Side-chain replacements in an antibody Fv modelled against a Bacteroidota anti-sigma factor antagonist

The binder covers the N-terminal strands of a Bacteroidota anti-sigma factor antagonist, their adjoining loops and a helix near the C-terminus. All structures and effects described here are predictions and may differ from real binding.

Target: MDVEKENFSDVMVLTLVAKDANLSRSDIFKEYVFEEIESGESNIVISFENVEYLDSSFLGALVAILKKLTPIGGKLVLVELNNDIQNLFELTRLDKIFIIRNSVDSAYIEFKK

Starting Fv: VH: DVQLQESGPSLVKPSQTLSLTCSVTGDLSGFGIWSWIRKFPGNRLEYMGYVFLGEYKKYNPSLKSRISITRDTSKNQYYLDLNSVTTEDTATYYCANRRFKYWGQGTLVTVSA VL: DIVLTQSPATLSVTPGNSVSLSCRASQSVGSRLHWYQQKSHESPRLLIKFMNMRESGIPSRFSGSGSGTDFTLSINSVETEDFGMYFCQQRDQFPYTFGGGTKLEIK

Binder residues are marked HC (heavy chain) or LC (light chain) and numbered sequentially along each chain. Each design is compared with the template, the best sequence up to that point.

For LC F50N, the model expects binding to fall sharply. The CDR-L2 phenylalanine packs against target E4, V17 and N50, whereas asparagine retains only V17. LC S31 also loses its backbone hydrogen bond to target D2. A small polar group seems unable to cover this patch.

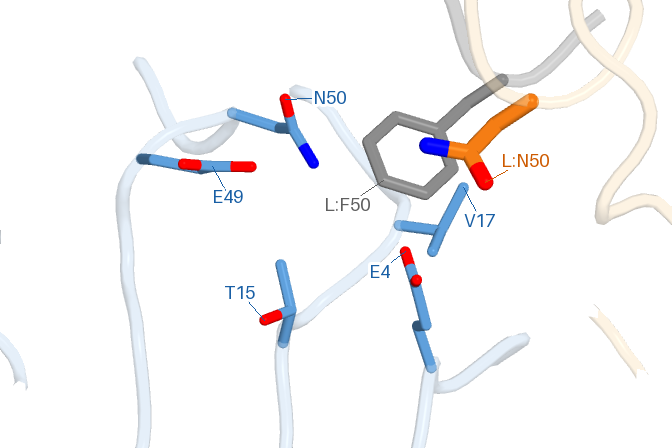
LC F50N near target E4, V17 and N50, with the old side chain gray, the new one orange and target residues blue. Dashes in these pictures mark polar contacts in a single prediction; the text counts only contacts that most of the models share.

Once HC Y50I is in the sequence, predicted affinity is about the same. The CDR-H2 tyrosine rests against target F8, which isoleucine only grazes. A new salt bridge between LC K49 and target E49 may compensate. The template keeps tyrosine.

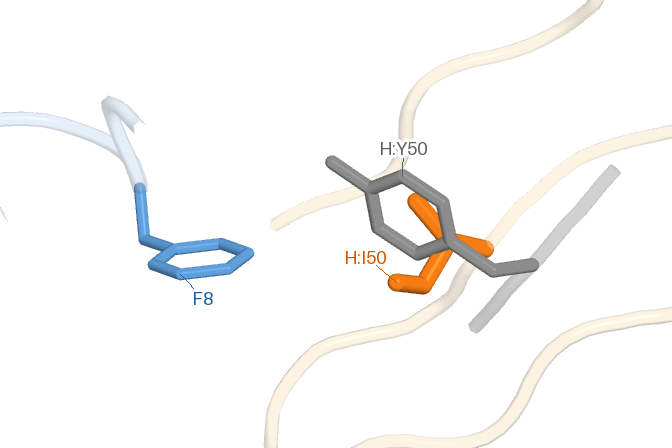
HC Y50I beside target F8.

The computed affinity of LC G30S/F50S/M53V comes out far behind the template's, and the complex cannot be placed reliably. In the template, LC G30 skims target D2, while LC F50 and M53 together cover target E4, V17, A18 and N50. Shrinking both CDR-L2 side chains is a plausible cause, though the three effects cannot be separated.

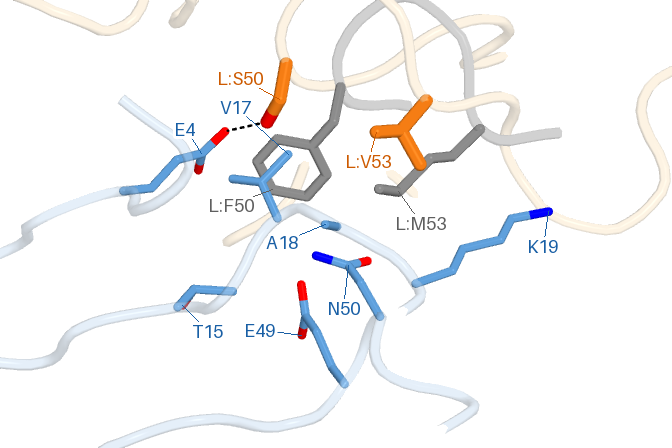
LC F50S/M53V near target E4, V17, A18 and N50.

Assuming the binder acquires HC R98G, the complex is expected to be much less stable. This CDR-H3 arginine forms a salt bridge with target E6. Glycine removes the charge and may loosen the loop, and no dependable binding arrangement emerges.

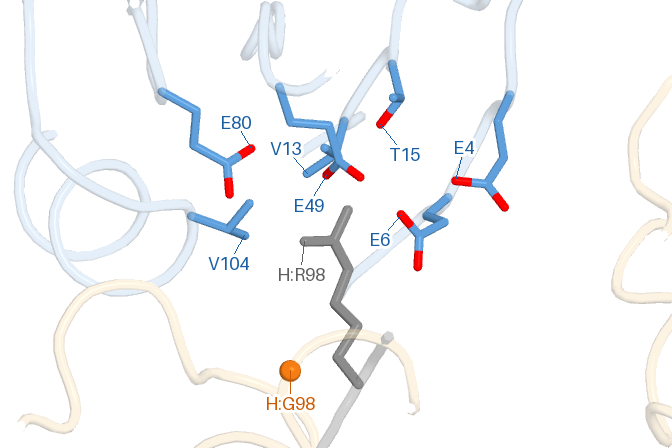
HC R98G, laid onto the template pose, near target E6 and E49.

With LC F50T, modelled engagement with the target fades markedly, leaving the binder's position uncertain. Threonine is probably too short to span target E4, V17 and N50 as the ring does.

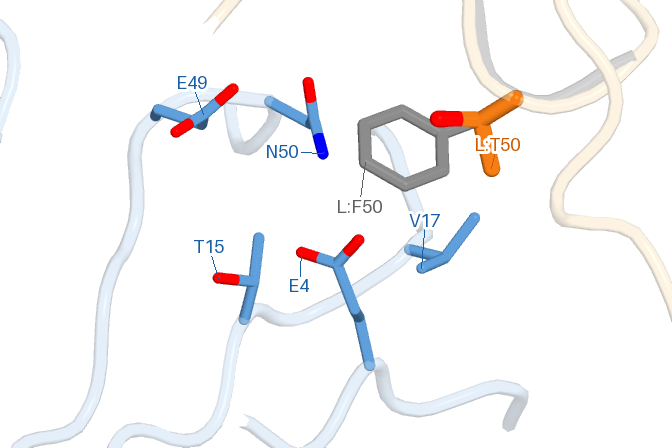
LC F50T, laid onto the template pose, near target E4, V17 and N50.

For HC R99H, the model expects a steep drop in binding. This second CDR-H3 arginine bridges target E4 and E49 and hydrogen-bonds to T15. Histidine, shorter and mostly uncharged, packs against target E49 and hydrogen-bonds to E80, but forms neither salt bridge. The backbone bond from LC S31 to target D2 also disappears.

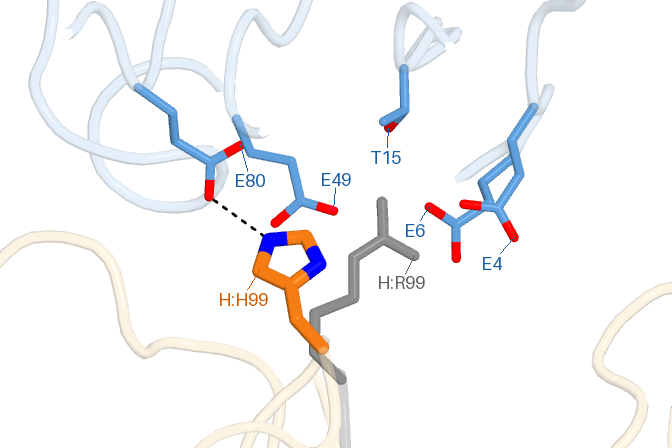
HC R99H among target E4, T15, E49 and E80.

Once HC Y56W is in place, predicted affinity is lower. Like the CDR-H2 tyrosine, tryptophan packs against target S9 and Y108 and hydrogen-bonds to Y108. These unchanged contacts do not explain the decline.

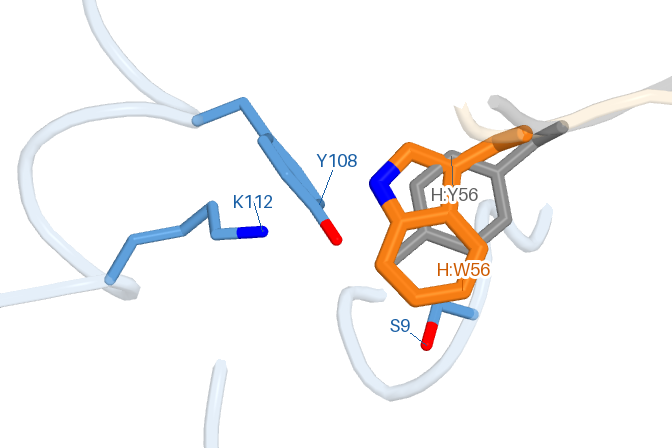
HC Y56W beside target S9 and Y108.

The computed affinity of HC Y56L, set against the template, comes out ahead. Leucine gives up the hydrogen bond to target Y108 but still packs against S9 and Y108, and now reaches F8 as well. A compact, branched side chain appears to fit here better than either ring. HC Y56L enters the template.

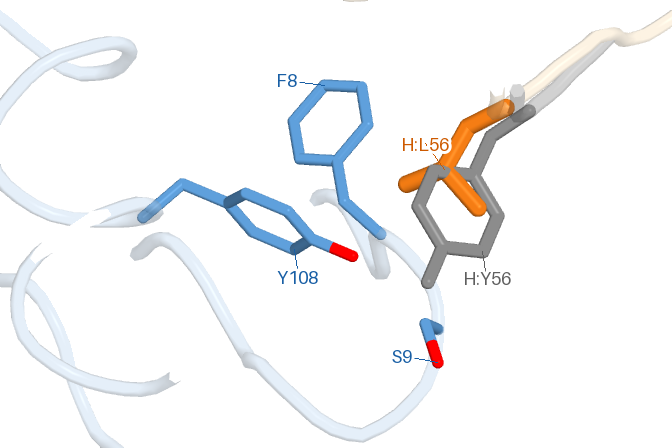
HC Y56L beside target F8, S9 and Y108.

With HC R98G/R99L and LC K49Y, the complex is expected to be far less stable, and it has no reliable modelled geometry. The replacements remove the groups that bridge target E4, E6 and E49, along with the framework lysine that hydrogen-bonds to target N50. Losing three positive charges opposite an acidic surface is a likely cause, although the share of each is unknown.

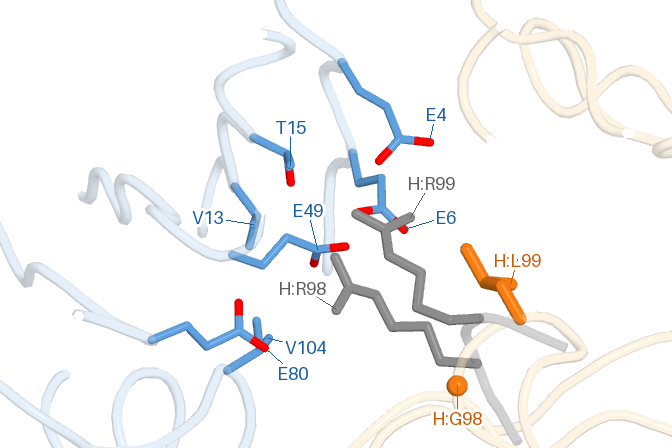
HC R98G/R99L, laid onto the template pose, near target E4, E6 and E49.

The LC G30S variant's predicted engagement with the target intensifies. Like glycine, the CDR-L1 serine only brushes target D2. Elsewhere, HC R98 gains a salt bridge to target E49, while LC S31 loses its backbone bond to target D2, so the benefit may be indirect. LC G30S joins the template.

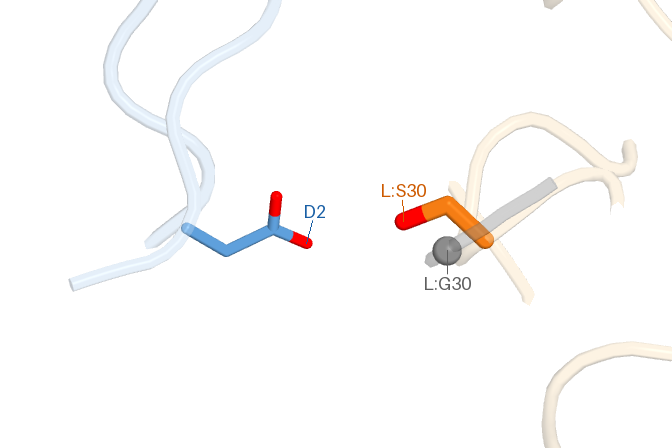
LC G30S beside target D2.

For HC F31M/I33V with LC R32L, the model expects binding to hold roughly level. In CDR-H1, HC M31 makes a backbone hydrogen bond to target D105, which the template's phenylalanine hardly reaches, and HC V33 preserves packing on target F8. In CDR-L1, leucine keeps the arginine's packing on target E4 but loses its salt bridge to D2 and hydrogen bond to the V3 backbone. LC S31 regains its backbone bond to target D2, and LC K49 releases target N50. Gains and losses may cancel, and the template is unchanged.

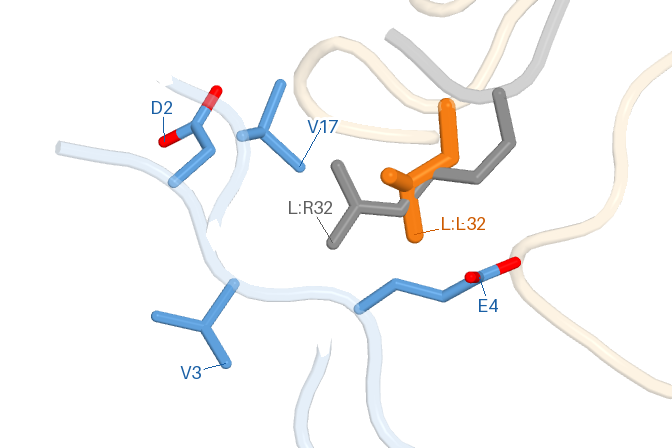
LC R32L near target D2, V3 and E4.

Once HC F31M/R99H and LC S30G are in the sequence, predicted affinity is much lower. HC M31 remains marginal at target D105, and LC G30 has no lasting contact. HC H99 packs and hydrogen-bonds with target E49, but the arginine's salt bridges and its bond to target T15 are gone. Given its effect alone, HC R99H probably accounts for much of the loss.

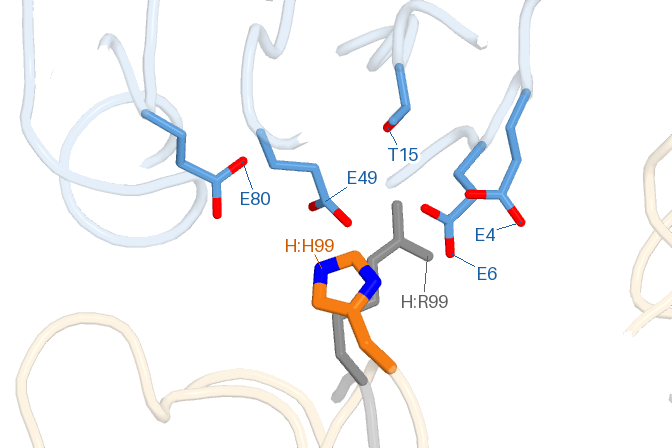
HC R99H among target E4, T15, E49 and E80.

The computed affinity of HC F31I/Y50F with LC F50E comes out far behind, with no trustworthy placement on the target. The HC replacements alter a weak contact with target D105 and remove a hydroxyl from the ring beside target F8. LC F50E substitutes a negative charge for the ring next to target E4. Lost packing and repulsion make it the leading suspect, though it is not tested alone.

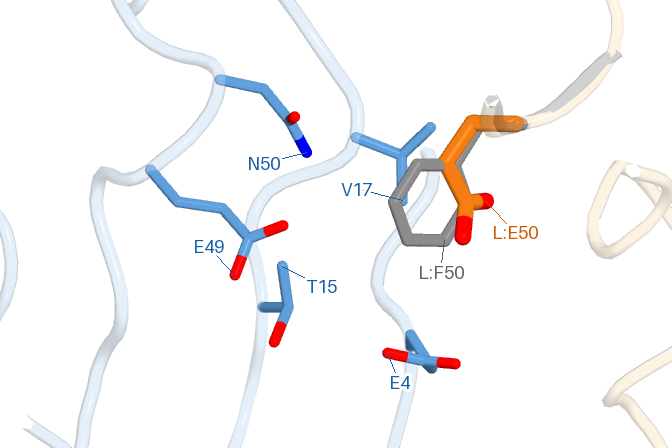
LC F50E, laid onto the template pose, near target E4, V17 and N50.

Assuming the binder acquires HC R98N, the complex is predicted to be much less stable and is again poorly defined. In this template, the arginine bridges both target E6 and E49. Asparagine can form hydrogen bonds but, like glycine, lacks the reach and charge that the site seems to need.

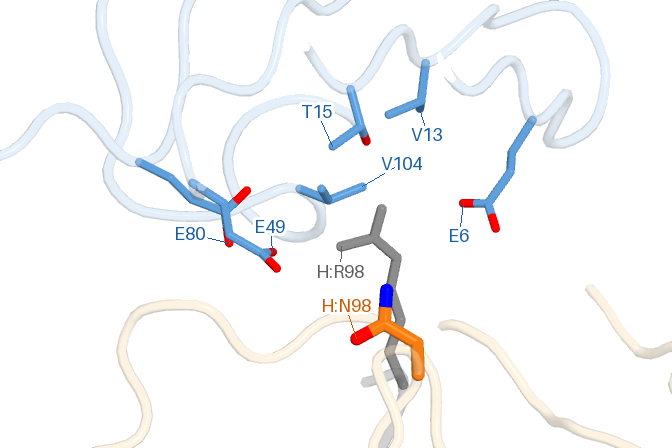
HC R98N near target E6 and E49.

With HC G30A/G32S/Y50W, modelled engagement fades. HC A30 loses the glycine's slight contact with target D105, and HC S32 packs against that aspartate in place of the glycine's backbone hydrogen bond. HC W50 still lies against target F8. The lost bond may matter, but the larger ring could also contribute.

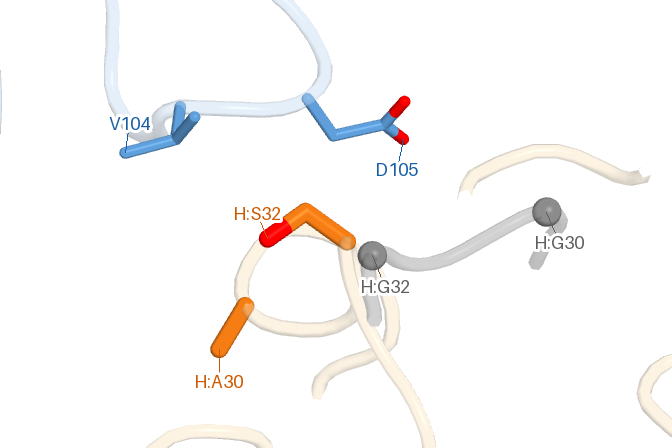
HC G30A/G32S near target V104 and D105.

For LC R32L alone, the model expects binding to stay about level. Leucine again keeps the packing on target E4 and gives up the bonds to D2 and V3. LC M53 gains contact with target K19, while HC R98 loses its bridge to target E49. The arginine at LC 32 thus appears dispensable, but the template stays as it is.

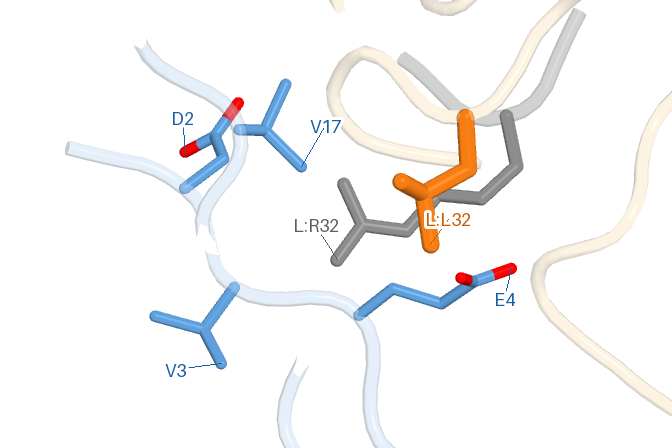
LC R32L near target D2, V3 and E4.

Once HC F31N and LC R32L/D92N are in the sequence, predicted affinity is higher. HC N31 makes the backbone hydrogen bond to target D105 that the template's phenylalanine lacks. LC L32 packs on target E4 without the arginine's polar bonds, and LC 92, in CDR-L3, makes no persistent contact before or after. LC S30 now hydrogen-bonds to target D2, and LC M53 reaches target K19. Contacts are lost between HC L53 and target D105, HC R98 and target E49, and LC K49 and target N50. Since LC R32L alone is neutral, the gain probably involves one or both asparagines, perhaps through the backbone bond or reduced negative charge near an acidic target. All three replacements are kept.

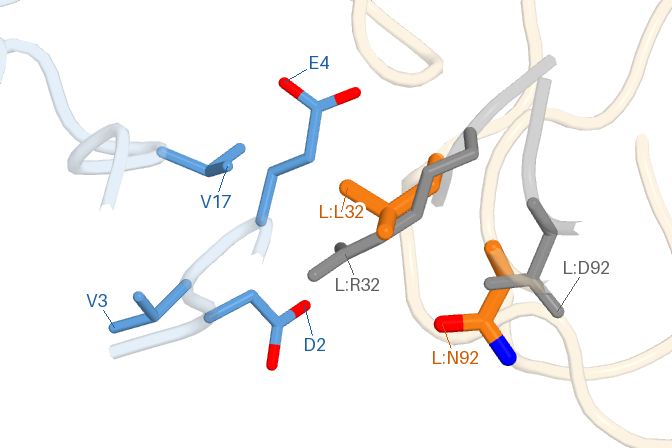
LC R32L/D92N with target D2, V3, E4 and V17.

The best design overall carries HC F31N/Y56L and LC G30S/R32L/D92N. Its interface is modelled with confidence, and its predicted binding is far stronger than that of the starting Fv.

Final Fv: VH: DVQLQESGPSLVKPSQTLSLTCSVTGDLSGNGIWSWIRKFPGNRLEYMGYVFLGELKKYNPSLKSRISITRDTSKNQYYLDLNSVTTEDTATYYCANRRFKYWGQGTLVTVSA VL: DIVLTQSPATLSVTPGNSVSLSCRASQSVSSLLHWYQQKSHESPRLLIKFMNMRESGIPSRFSGSGSGTDFTLSINSVETEDFGMYFCQQRNQFPYTFGGGTKLEIK

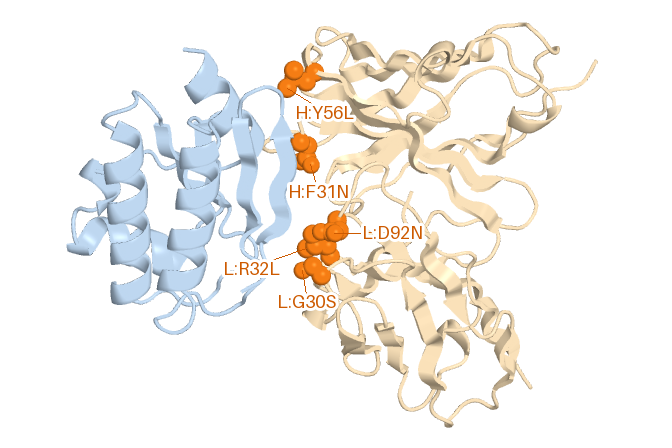
The final complex, with the target pale blue, the binder pale orange and side chains that differ from the start as orange spheres.

The predictions favor long, positively charged side chains at HC 98 and 99, where arginines meet target E6, E4 and E49. They also favor a broad hydrophobic face at LC 50, where phenylalanine covers target E4, V17 and N50 beside LC M53. Around target F8 and Y108, HC I33, Y50, F52 and L53 supply packing, with isoleucine tolerated at HC 50 and leucine preferred to tyrosine or tryptophan at HC 56. At the edges, the favored design offers serines at LC 30 and 31 to target D2 and backbone hydrogen bonds from HC N31 and G32 to target D105, while LC 32 accepts arginine or leucine. The changes most clearly disfavored are shortening and neutralizing either CDR-H3 arginine and placing a small polar, or probably an acidic, side chain at LC 50.